# Nanobody design against Immunity protein 53

Target, Immunity protein 53 from Pseudomonadota: MKQFNSLSELLNNSHYLNHNEWIYTNLDLWHQNPNDCIFYYITDDYINNLNDDEVYLDDEGLEMPIAVQSLNLGSFLIIGEIAYIYDKNDKNIDKTIDEINHYREFDGFL

Starting nanobody, numbered sequentially rather than by an antibody scheme: QVQLVESGGGLVQAGGSLRLSCAASGLRFIFGSVGWFRQAPGKEREFVAAINSRGGTDYADSVKGRFTISRDNSKNTQYLQMNSLKPEDTAVYYCAASRARSPLLPGLFGYWGQGTQVTVSS

Computed backbone of the complex, before any changes:
Amino acid sequence: MKQFNSLSELLNNSHYLNHNEWIYTNLDLWHQNPNDCIFYYITDDYINNLNDDEVYLDDEGLEMPIAVQSLNLGSFLIIGEIAYIYDKNDKNIDKTIDEINHYREFDGFL
Amino acid sequence: QVQLVESGGGLVQAGGSLRLSCAASGLRFIFGSVGWFRQAPGKEREFVAAINSRGGTDYADSVKGRFTISRDNSKNTQYLQMNSLKPEDTAVYYCAASRARSPLLPGLFGYWGQGTQVTVSS
């Protein structure tokens, strides 16, 4: 699994990531202050190769690594969605955050 | 391992109806977007219909008013009701799914079925 200390760091490294994989973050912190969020790239292959005692069920009933349980992670968006919104907003981080919030609420773009 | 399995294809007379089903198995999540694509012999695969996580639908112009997509998340199954079928609807129909919330990102359909043949005779 990989950790990114900002949305900008994630986006600058996204070209080496599978665009169909989930990004996870603390969703409560995202709603309070997106700029404080840390983003986690955790693939299905990584999770599927864990033993039953290495996983917990999150609030959505999804298996997650026990190693990140204390971080209170939720599924944020897949890489491909974030990258598309970033490019659509001319790689402007503040506009990207605003459109991510719209997209997560309405399943549509501005 | 995630699998999508289509069913309900076959031979039908023009003006007839078919209902395609796509069942998903081997997943730990519910797909954000699900949809149908089709490919006629010698043609590129084309979009038919999709339904997003909130129930919003999108259709190719050629099928609007004749086809209806729906989903049952409790069964991890999606359906395509095809009415008023025409010979030009003849194709292999593929179910597809994405983790993305919106089906408008077609490059993000990462899960595909094997396809089911639909043949509409005149």

All structures and mutation effects here are computed predictions, not measurements.

## Design 1

What do R99V and Y111G do to the starting nanobody, the first baseline?

Result: Predicted binding is greatly reduced, and no reliable complex emerges. In CDR3, R99 forms salt bridges with target E21 and D44 and lies against W22 and I78. Valine cannot make those bridges. Y111 has no consistent target contact, though it may support the loop.

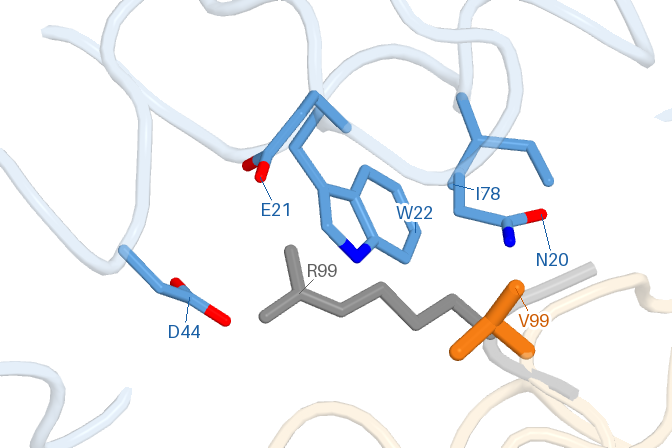
R99V near target E21, W22, D44 and I78, with the old side chain gray, the new one orange and target residues blue. Each close-up shows one of several predicted models, with close polar atoms joined by dashes; the discussion ignores those that don't recur across predictions.

## Design 2

How does CDR3 respond to S102R with L105F?

Result: The predicted effect is strongly negative, leaving the binding mode uncertain. The backbone of S102 hydrogen-bonds to target Y103, while L105 rests against target E81, Y84 and F109. Either bulkier replacement could crowd this patch.

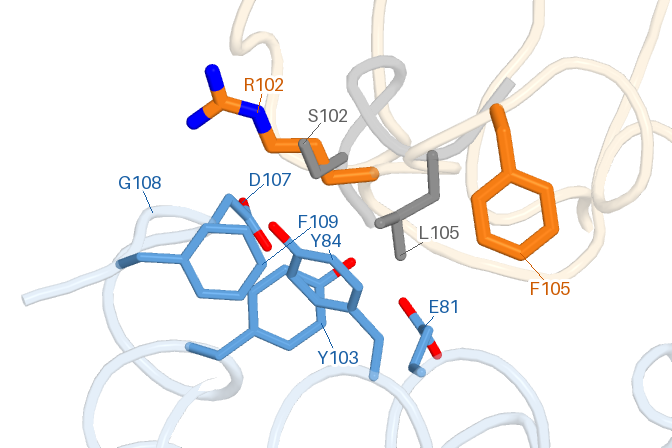
S102R and L105F near target E81, Y84, Y103 and F109.

## Design 3

What follows from G56D in CDR2 and R99L in CDR3?

Result: The pair is expected to enhance affinity greatly and becomes the baseline. L99 gives up arginine's salt bridges but keeps contact with target I78, whose hydrophobic surface may suit leucine better. Unlike glycine, D56 grazes target F106 and D107. Neither mutation can be credited alone.

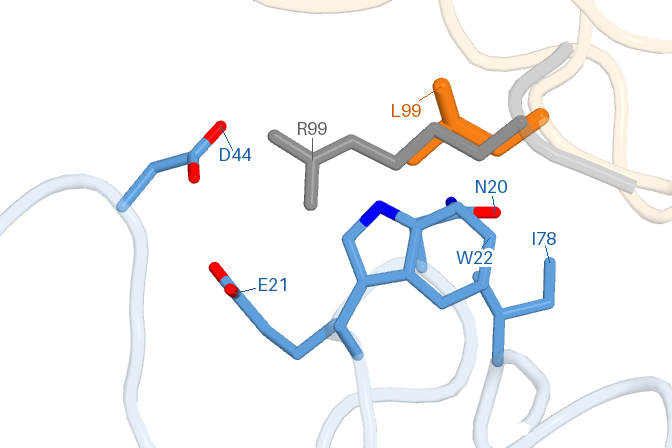
R99L near target E21, W22, D44 and I78.

## Design 4

How do S53L in CDR2 and P106I in CDR3 fare?

Result: Predicted binding is improved, and both mutations join the baseline. Position 53 loses a faint contact with target D107, and position 106 has no consistent contact before or after. Nanobody R28 gains a hydrogen bond to target Y24, so the benefit may come indirectly from loop shape.

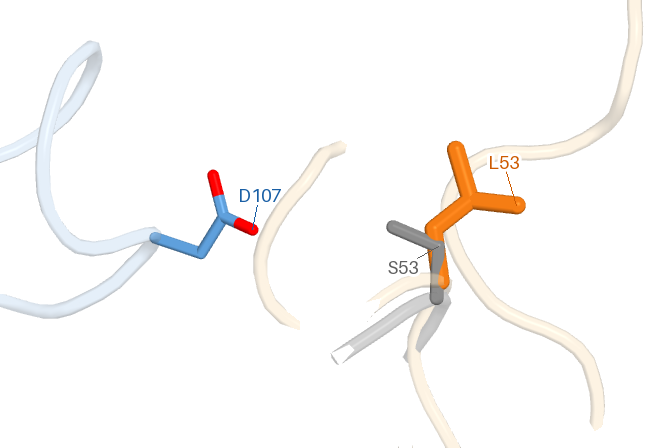
S53L near target D107.

## Design 5

What happens with R54Y in CDR2 and S102D in CDR3?

Result: These mutations are expected to reduce affinity sharply. R54 hydrogen-bonds to the backbone of target E105 and F106, whereas Y54 engages only D107. D102 keeps its backbone bond to target Y103 and its contact with F109, but no longer packs against Y103. Both changes make the nanobody more negative, which may suit this acidic surface poorly.

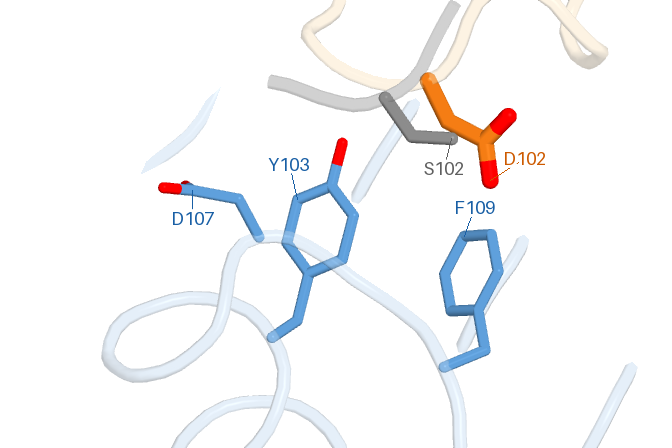
S102D near target Y103, D107 and F109.

## Design 6

What is the effect of L105A and L108R in CDR3?

Result: Predicted binding is much reduced, with no dependable placement on the target. L105 covers target E81, Y84 and F109, and L108 sits against G80. Shortening one leucine and replacing the other with a charged residue probably weakens this nonpolar packing.

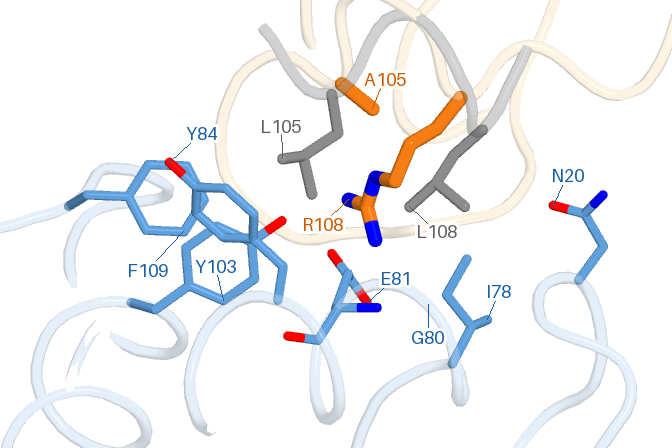
L105A and L108R, laid onto the baseline's pose, near target G80, E81, Y84 and F109.

## Design 7

How does L99V with G110Y in CDR3 compare with the baseline?

Result: The predicted effect is strongly negative. Leucine now reaches both target W22 and I78, but the shorter valine reaches only I78. Y110 merely brushes target N20, as glycine does, and nanobody L105 loses contact with target E81. Reduced packing is a plausible cause.

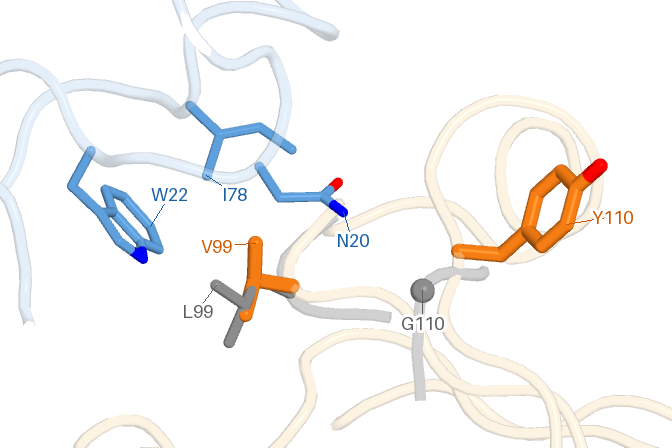
L99V and G110Y near target N20, W22 and I78.

## Design 8

What do R101N and S102F do in CDR3?

Result: Predicted binding is sharply reduced, and the model settles on no clear arrangement. R101 lies along target Y103 and R104, forms a salt bridge with D107 and makes hydrogen bonds involving E81, Y103 and R104. Asparagine lacks that reach and charge, while F102 may crowd target Y103 and F109.

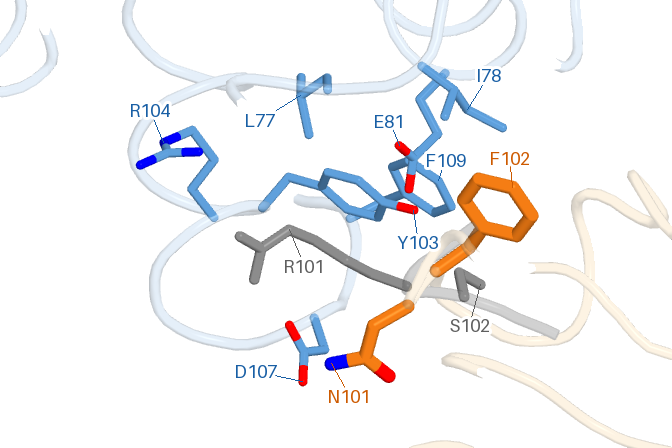
R101N and S102F, laid onto the baseline's pose, near target E81, Y103, R104, D107 and F109.

## Design 9

What comes of F29L in CDR1 with R54Q in CDR2?

Result: The pair is expected to reduce affinity greatly and yields no trustworthy complex. In the baseline, F29 leans on target D44 and L62. Leucine offers less surface there, and Q54 removes a positive charge beside target D107. Either could contribute.

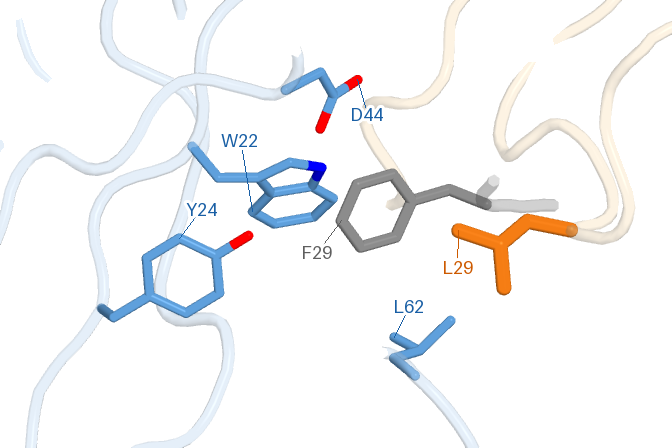
F29L, laid onto the baseline's pose, near target D44 and L62.

## Design 10

How does CDR1 respond to F29G and I30R?

Result: The predicted effect is positive, making this the baseline. G29 retains only a trace of contact with target L62, and position 30 has no consistent contact before or after. Elsewhere, nanobody R54 gains a salt bridge with target D107, and nanobody L108 reaches target E81. Added flexibility or positive charge may help. The F29 ring appears dispensable, which casts suspicion on R54Q in design 9.

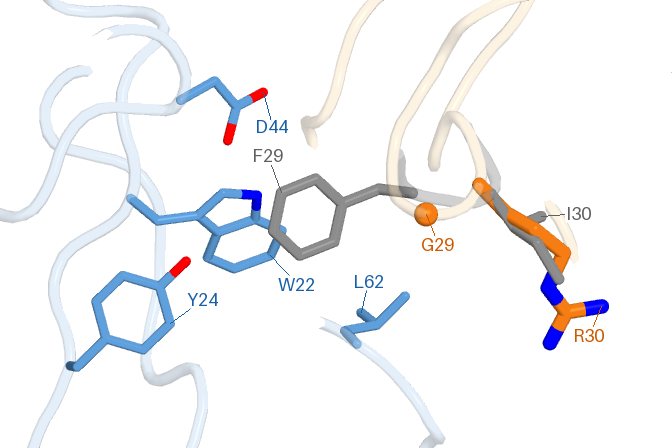
F29G and I30R near target D44 and L62.

## Design 11

What happens when CDR3 takes A100R and S102M?

Result: Predicted binding is greatly reduced, with the nanobody's placement unresolved. A100 fits against target E81, and S102 against Y103 and F109. Arginine could in principle pair with E81, but there may be too little room for these long side chains.

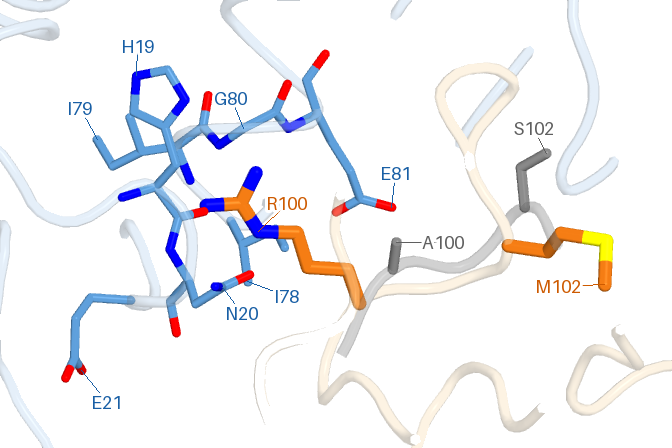
A100R and S102M, laid onto the baseline's pose, near target I78, G80 and E81.

## Design 12

What is the outcome of L99R with A100S?

Result: The predicted effect is strongly negative. R99 restores the salt bridges to target E21 and D44 while still touching W22 and I78. S100 adds hydrogen bonds to target E81 and Y103, though nanobody L108 loses contact with E81. The new bonds may not repay the cost of stripping water from polar groups.

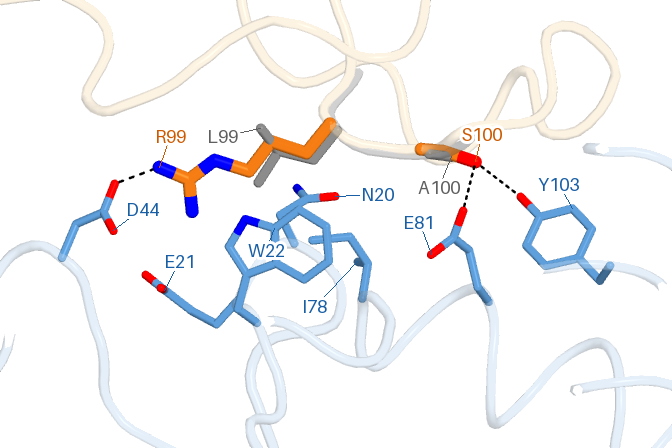
L99R and A100S near target E21, W22, D44, I78, E81 and Y103.

## Design 13

How do R101Y and L105K fare?

Result: They are expected to reduce affinity substantially. Y101 picks up target W22 and L77 but loses the D107 salt bridge. K105 leaves target E81, Y84 and F109 for Y103. The nanobody shifts, and new CDR1 contacts with target N20, E21 and N48 apparently fail to compensate.

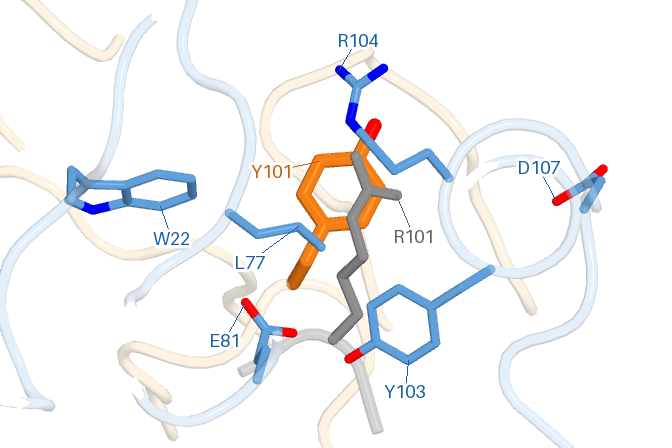
R101Y near target W22, L77, Y103, R104 and D107.

## Design 14

What do A100P and S102P do to CDR3?

Result: Predicted binding is much reduced, and no convincing complex forms. Proline restricts the backbone and lacks an amide hydrogen. Two of them may distort the stretch where A100 meets target E81 and the S102 backbone bonds to target Y103.

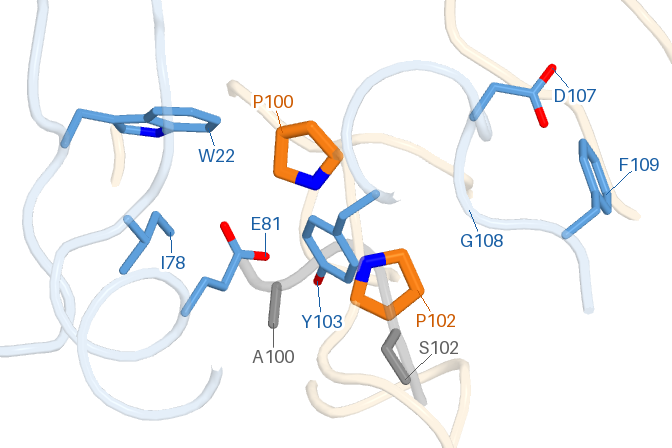
A100P and S102P near target E81, Y103 and F109.

## Design 15

What follows from L99K with L108F?

Result: The predicted effect is strongly negative. K99 keeps contact with target W22 and I78, adding salt bridges to E21 and D44 and a hydrogen bond to the N20 backbone. F108 still touches target G80, but both it and nanobody L105 lose E81. Burying a charge or disturbing the leucine packing may outweigh the gains.

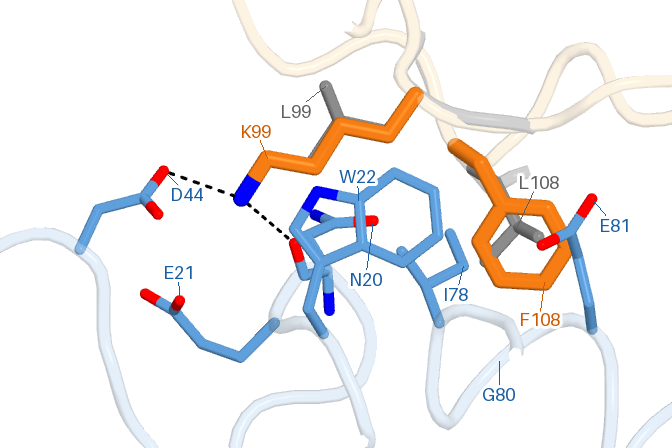
L99K and L108F near target E21, W22, D44, I78, G80 and E81.

## Design 16

How do L99N and L105Q compare with the baseline?

Result: Predicted binding is greatly reduced. N99 keeps target W22 but loses I78, and Q105 keeps F109 but loses E81 and Y84. Nanobody A100 and I106 take up some of these contacts, yet polar amides seem poor substitutes for the leucines.

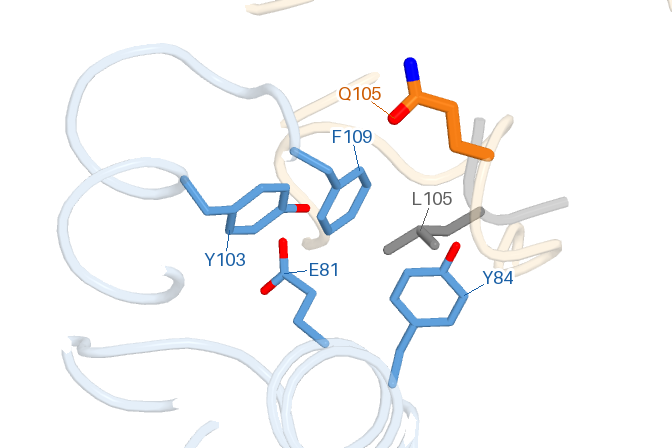
L105Q near target E81, Y84 and F109.

## What the target favors

Design 10 is the best overall, with predicted binding greatly improved over the start. It carries F29G, I30R, S53L, G56D, R99L and P106I.

Final sequence: QVQLVESGGGLVQAGGSLRLSCAASGLRGRFGSVGWFRQAPGKEREFVAAINLRGDTDYADSVKGRFTISRDNSKNTQYLQMNSLKPEDTAVYYCAASLARSPLLIGLFGYWGQGTQVTVSS

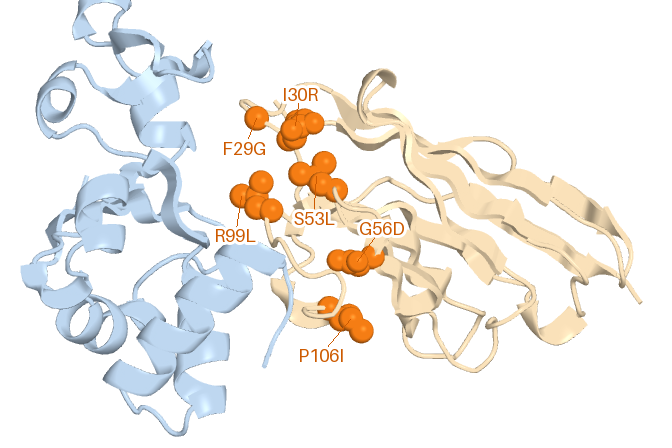
The final complex, with the target pale blue, the nanobody pale orange and side chains that differ from the start as orange spheres.

Because mutations come in pairs, preferences at single positions are inferences. The predictions favor a CDR3 with leucines at 99, against target W22 and I78; at 105, against E81, Y84 and F109; and at 108, against G80 and E81. They also favor small residues at 100 and 102, with alanine beside target E81 and serine bonding through its backbone to Y103.

Nanobody R54 and R101 supply the favored positive charge around target D107. R28, never mutated, pairs with target D44, while position 29 needs no large side chain.

The predictions argue against bulk or proline at nanobody positions 100 and 102, replacing R54 or R101, and trading the three leucines for polar or charged residues, even when this adds salt bridges.